# Reviewing a minibinder against Anaerofustis SecB

The site on the preprotein translocase subunit SecB from Anaerofustis poses two chemical problems at once. An exposed strand edge offers backbone groups that need hydrogen-bond partners, while the largely nonpolar surface beside it needs side chains of matching shape. A 65-residue minibinder has to serve both from one small fold.

Target sequence: MHNFVDYFEEDEVCDLTSVSFVSPEFRENLDFGVTDEIEILEANNKELIIDFTRTLVYENDDDVEPFLQVSATANFSVKDDFNDTIVLMSKTSDLENKILENEEFFLSSTISGVSLLISQVLSSFGKVPVITPPVFMSEDDEE

Starting binder: QEFEFNDDEEQILEVDVDRDELNKVVLEVVLQFLGYAKKKGKPMELTPLFYVDGELVNTLKITVQ

In silico complex, binder last:
């Protein structure tokens, strides 16, 4: 019996895929929130490709306004010994849960890279360096 | 390195880069384009194409609205 992460090589490939800046004005006095999402782009007997998107939003009492969105992909190779026993035949929702349960293995490097990029973008435009959390931010996290 | 952009609403930039500098150059293009677009104050989109040894290895979409 193997843990889910044991099916994959530790040789992750991470690529930035999108940066979208949507705000005519930087709002220095408003709090902003962070919303993270993953999407499985590819899941087969040879590879798992995960799209990670971090969205920064201004939060008002009535509205949530996105202003910066950064997406990156993480590619993981299935070990040759396990490509016939395919954990990747699981339903997408089960696979997303397994990825999130193993966040450090699947997302930590990508989240840290996206967090760094966001901090550099915000510093260039807002003059205040902000470091978004280096962990996955589910919508139920209120910390 | 400083990259040159224009005022076209959508533009493509081809970048030749060494593999060990790819991540650094990607970041530089992102930051320089965002700064350029903000200075111009209008919606702009860049699709940079990154080549290593003549092979396209990465592209991304940078949008400012």
């Amino acid at each position: 019996m193997h843990n889910f992460v044991d099916y994959f090589e530790e040789d992750e490939v991470c690529d930035l895929t999108s940066v979208s800046f949507v705000s005519p004005e930087f709002r220095e006095n408003l709090d902003f929130g962070v919303t993270d999402e993953i999407e499985i782009l590819e899941a087969n007997n040879k590879e798992l490709i995960i799209d990670f998107t971090r969205t920064l939003v201004y939060e008002n009492d009535d509205d949530v306004e996105p202003f910066l969105q950064v997406s990156a992909t993480a590619n993981f190779s299935v070990k040759d010994d396990f490509n016939d026993t395919i954990v990747l035949m699981s339903k997408t929702s089960d696979l997303e849960n397994k990825i999130l349960e193993n966040e450090e293995f699947f997302l930590s490097s990508t989240i840290s890279g996206v967090s760094l990029l966001i901090s550099q973008v915000l510093s260039s435009f807002g003059k205040v360096p902000v470091i978004t959390p280096p962990v996955f931010m589910s919508e139920d996290d209120e910390e | 390195q400083e990259f040159e952009f224009n005022d076209d609403e959508e533009q493509i930039l081809e970048v030749d880069v060494d593999r060990d500098e790819l991540n650094k150059v990607v970041l530089e293009v992102v930051l320089q384009f965002l700064g350029y677009a903000k200075k111009k104050g209008k919606p702009m989109e860049l699709t940079p194409l990154f080549y290593v040894d003549g092979e396209l290895v990465n592209t991304l979409k940078i949008t400012v609205q």

All structures and binding effects here are computational predictions, with no experimental measurements behind them.

At the start, binder K61, T63 and Q65 in strand 4 pair through their backbone with target T17, V19 and F21. The binder's helix 1 lies against target V19 and the helical residues Q120, V121 and F125. Each step makes one change to the working design, the best so far, and is judged against it.

## Around target C14 to T17

Step 1 is N23R, in helix 1, where the asparagine has no steady contact with the target. The predicted change in binding is negligible. The arginine only grazes target C14, apparently too little to matter, and N23 stays.

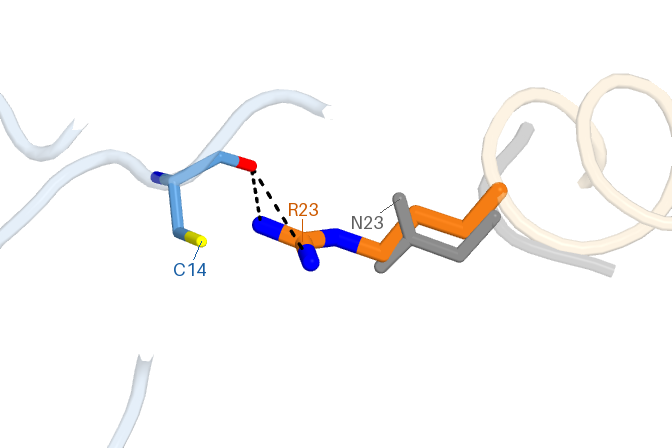
N23R near target C14, with the old side chain gray, the new one orange and target residues blue. Dashes in these pictures mark polar contacts in a single prediction; a bond that most other predictions lack is treated as absent in the text.

Step 2 is N58Q, in strand 3, where the asparagine brushes target D15 and L16. In this variant, the binder's predicted hold is stronger. The glutamine rests against D15 and hydrogen-bonds to the L16 backbone. Its extra methylene probably brings the amide within reach of that partner. N58Q enters the working design.

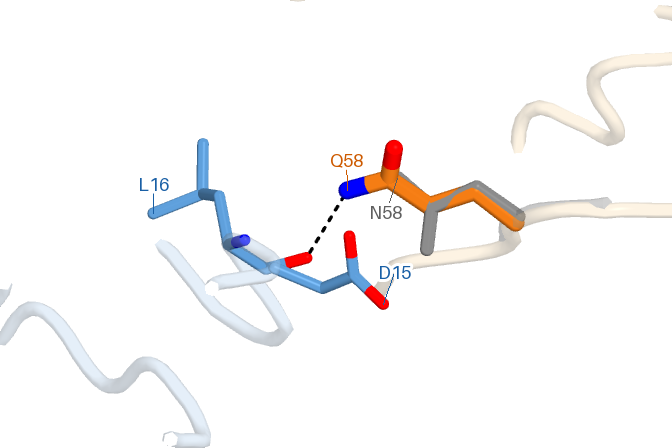
N58Q with target D15 and L16.

Step 3, V26I, changes a helix 1 valine in slight contact with target L16. The computed call is no real difference. Isoleucine meets L16 just as lightly, so the added carbon seems to find nothing to fill. V26 remains.

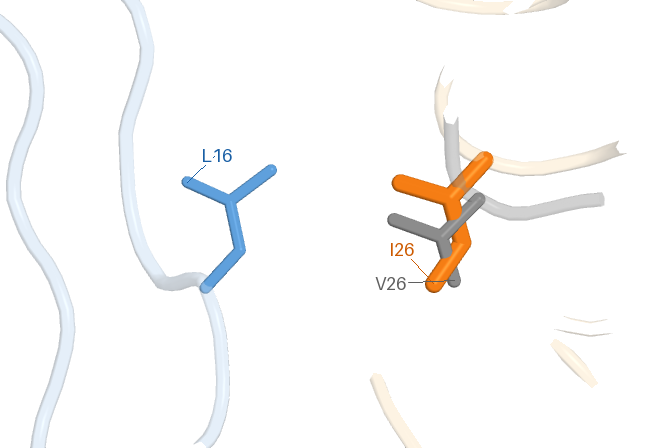
V26I beside target L16.

Step 4, L60Y, replaces a loop leucine that sits against target L16 and T17. Predicted binding is weaker than for the working design. Tyrosine keeps those contacts and binder L34 gains one with target F21, but binder Q58 loses its hydrogen bond to L16. The bulky ring may shift the local fit enough to break that bond. L60 is kept.

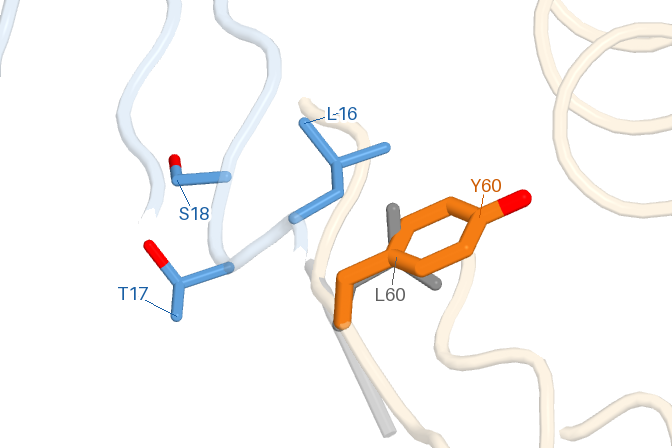
L60Y with target L16, T17 and S18.

## The face of helix 1

Step 5 is V30I, at a valine lying on target V19. Relative to the working design, modelled binding is essentially unchanged. Isoleucine reaches target L117 as well as V19, while binder Q58 loses contact with D15. Gain and loss may cancel, and V30 stays.

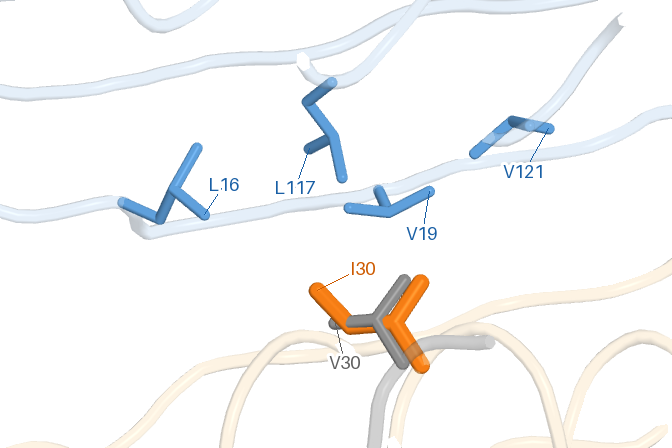
V30I among target L16, V19, L117 and V121.

Step 6, L31R, replaces a leucine seated against target V121. The predicted change is a large drop in binding. Arginine leaves V121 and only skims target S124, and binder L27 comes away from target Q120. A charged group is likely a poor substitute on this nonpolar patch, and the disturbance appears to spread along the helix. L31 is retained.

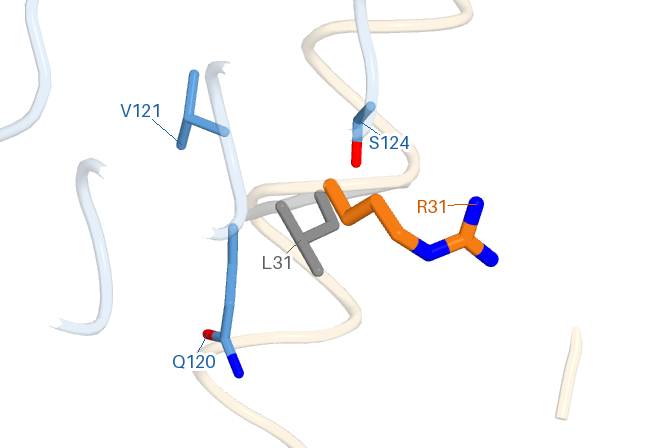
L31R facing target Q120, V121 and S124.

## Along the target's strand edge

Step 7, Q58F, changes the glutamine that contacts target D15 and bonds to the L16 backbone. The variant's modelled hold is much weaker. Phenylalanine lies against both residues, but its ring cannot make the hydrogen bond. Nonpolar contact seems a poor exchange for that interaction, so Q58 stays.

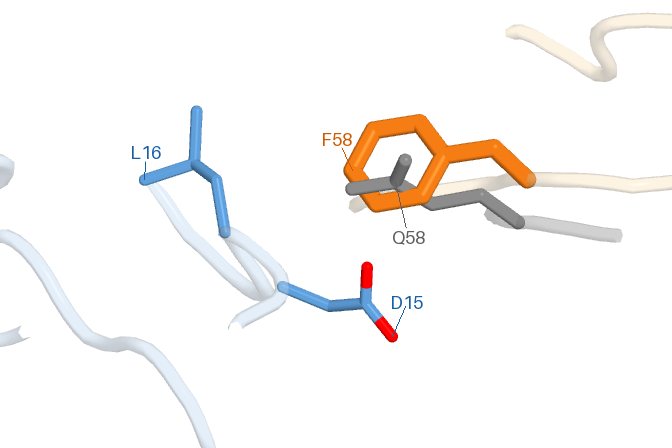
Q58F against target D15 and L16.

Step 8 is Q65R, at the binder's C-terminus, whose backbone pairs with target F21. The computed call is about even. Arginine keeps that pairing and adds a backbone bond to target S23, contact with V22 and a salt bridge to the target's E65. These bring no clear benefit, perhaps because a chain end is mobile and exposed to water. The change is dropped.

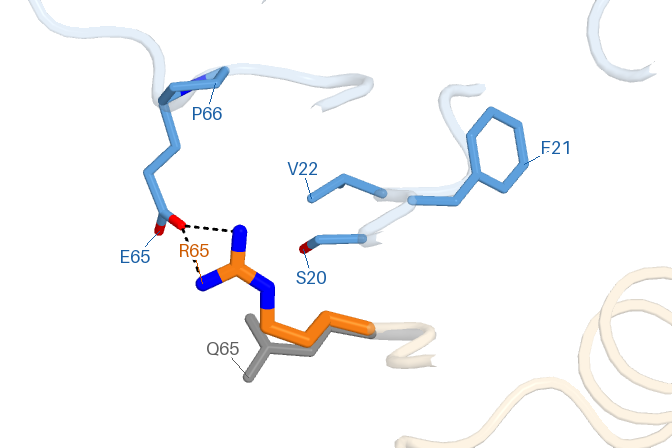
Q65R with target S20, F21, V22, E65 and P66.

Step 9, V64E, alters a strand 4 valine that lightly touches target F21 in the working design. Predicted binding strength is lower. Glutamate makes fuller contact with F21, as does binder L34, and binder Q65 meets target V22, though Q58 slips off D15. The contacts alone do not explain the loss. Placing a charge beside an aromatic ring may be costly, and valine generally suits a strand better. V64 remains.

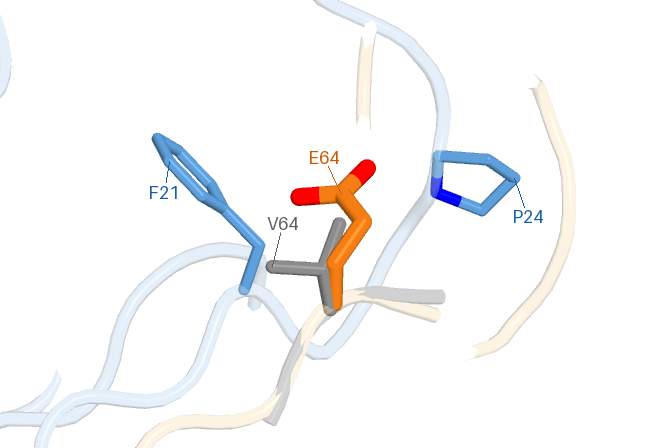
V64E near target F21 and P24.

Step 10, Q58D, again replaces the glutamine that engages target D15 and the L16 backbone. Against the working design, computed binding deteriorates. Aspartate loses the hydrogen bond and puts its negative charge near that of D15. Short reach and repulsion probably both contribute, and Q58 is kept.

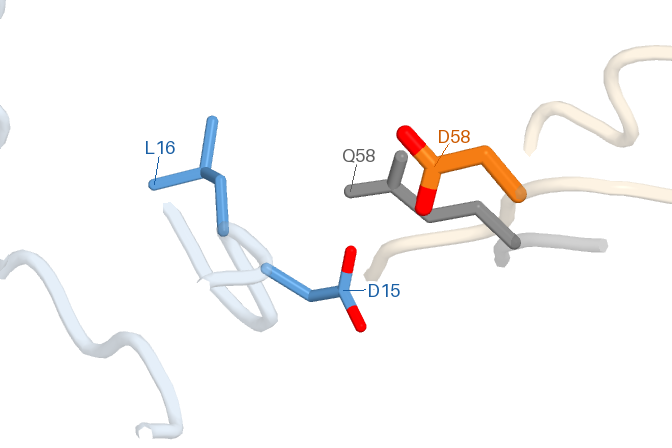
Q58D next to target D15 and L16.

Step 11 is T59R, at a strand 3 threonine on the fringe of target L16 and T17. No appreciable change in binding is predicted. Arginine is equally peripheral, and a new contact between binder L60 and target S18 seems to add little. T59 stays.

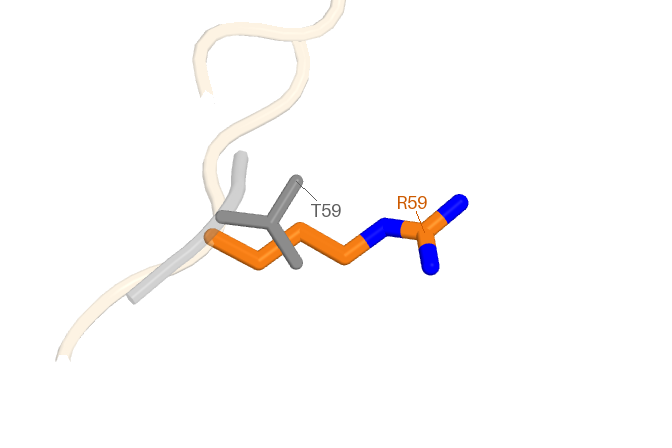
T59R, with no target residue near enough to be drawn.

Step 12, Q58I, swaps out the glutamine resting on target D15 and bonded to the L16 backbone. The binder's hold is predicted to be far weaker. Isoleucine makes only glancing contact with L16, although binder L60 picks up target S18. Asparagine, phenylalanine, aspartate and isoleucine all lack the hydrogen bond and all trail glutamine, which suggests that this position needs both length and a neutral polar tip. Q58 remains.

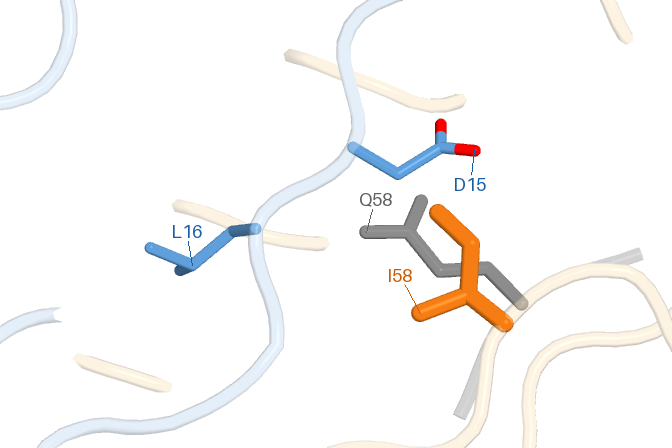
Q58I alongside target D15 and L16.

## Helix 1 and the strands around target T17 to F21

Step 13 is L34I, at a helix 1 leucine in contact with target V121 and F125. The computed call is better. Isoleucine holds both and also meets target F21, spanning the target's strand and helix. The two side chains are the same size, so the different branching probably gives a closer fit. Touching F21 is not enough in itself, since L34 does so in the L60Y and V64E variants. L34I joins N58Q in the working design.

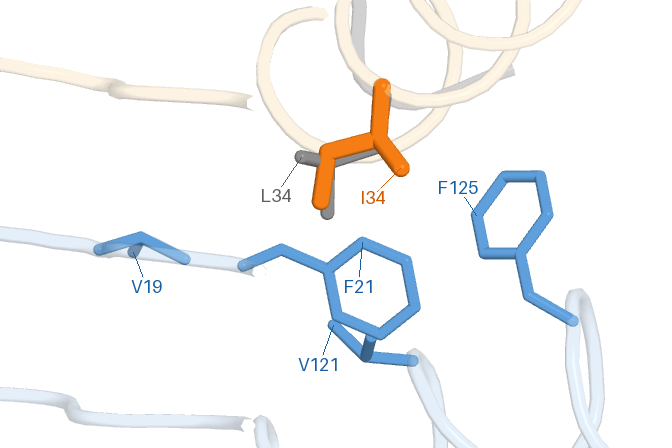
L34I among target V19, F21, V121 and F125.

Step 14, I62P, changes a strand 4 isoleucine that just reaches target V19. Predicted binding falls far below the working design. The variant cannot be placed reliably on the target, so its contacts are unknown. Proline lacks a backbone NH and restricts the chain's geometry, which plausibly disrupts the strand between the pairing residues K61 and T63. I62 is retained.

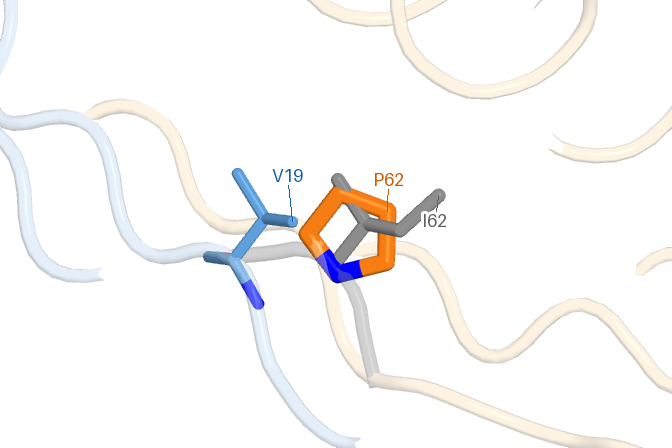
I62P near target V19.

Step 15, I34V, shortens the isoleucine that spans target F21, V121 and F125. Relative to the working design, modelled binding weakens. Valine keeps only F125. It branches as isoleucine does but is a carbon smaller, so the pocket appears to need volume as well as shape. I34 stays.

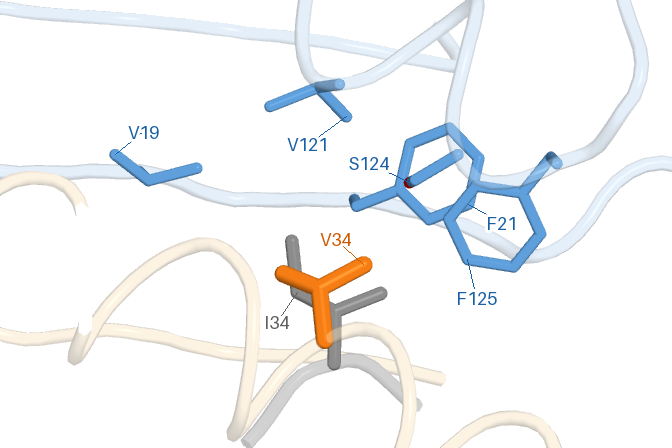
I34V with target V19, F21, V121, S124 and F125.

Step 16 is T59S, at the threonine that brushes target L16 and T17. The predicted effect on binding is minimal. Serine has the same faint contacts, and with arginine also tolerated, this side chain seems to contribute little. T59 is kept.

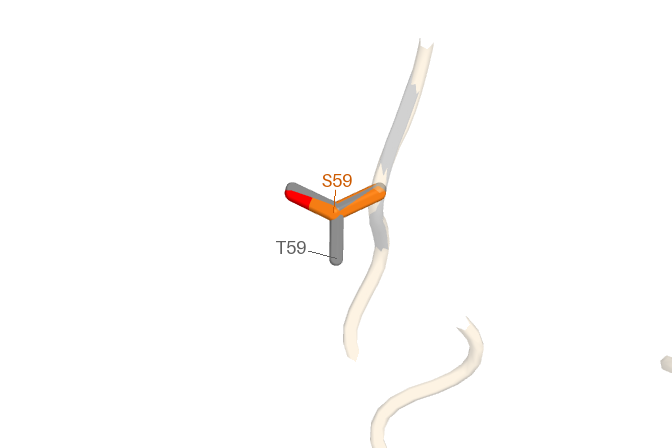
T59S, with no target residue within drawing range.

Step 17, K61L, replaces a strand 4 lysine whose backbone bonds to target T17 and V19. The variant's modelled hold is about the same. Leucine preserves the pairing, as expected for bonds that belong to the main chain. K61 remains.

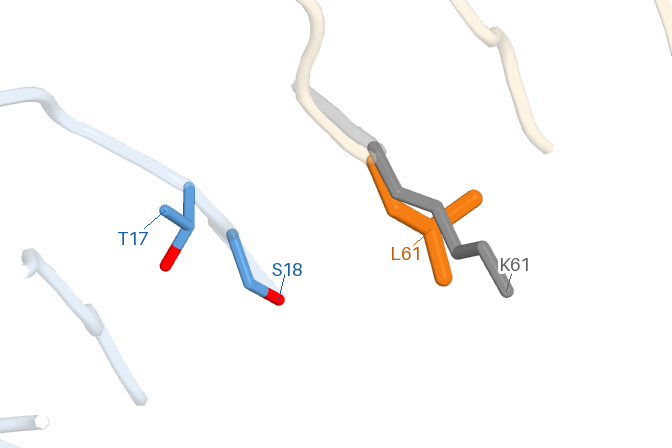
K61L beside target T17 and S18.

## The resulting interface

The best design is N58Q+L34I. It is predicted to bind better than the starting sequence, and its interface is modelled with confidence.

Final binder: QEFEFNDDEEQILEVDVDRDELNKVVLEVVLQFIGYAKKKGKPMELTPLFYVDGELVQTLKITVQ

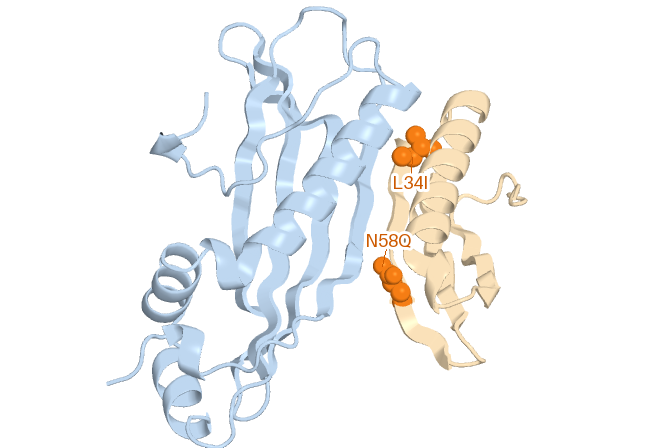
The final complex, with the target pale blue, the binder pale orange and the side chains that differ from the start as orange spheres.

The predictions favor an unbroken binder strand, with positions 61, 63 and 65 pairing along target T17 to S23. Side chains can vary at 61 and 65, and at the peripheral positions 23, 26 and 59, though none of the changes tried there brings a clear gain. Near the start of the target's strand, the models prefer glutamine at binder 58, long enough to reach the L16 backbone and uncharged beside D15, with leucine at 60 covering L16 and T17.

On helix 1, they favor aliphatic side chains: leucine at 31 on target V121, isoleucine at 34 across F21, V121 and F125, and valine or isoleucine at 30 on V19. Binder L27 and K38 also lie against the target, at Q120 and at F21 and F125 respectively, but neither is varied here. The predictions argue against arginine at 31, a smaller side chain at 34, an acidic or nonpolar one at 58, tyrosine at 60, proline at 62 and glutamate at 64.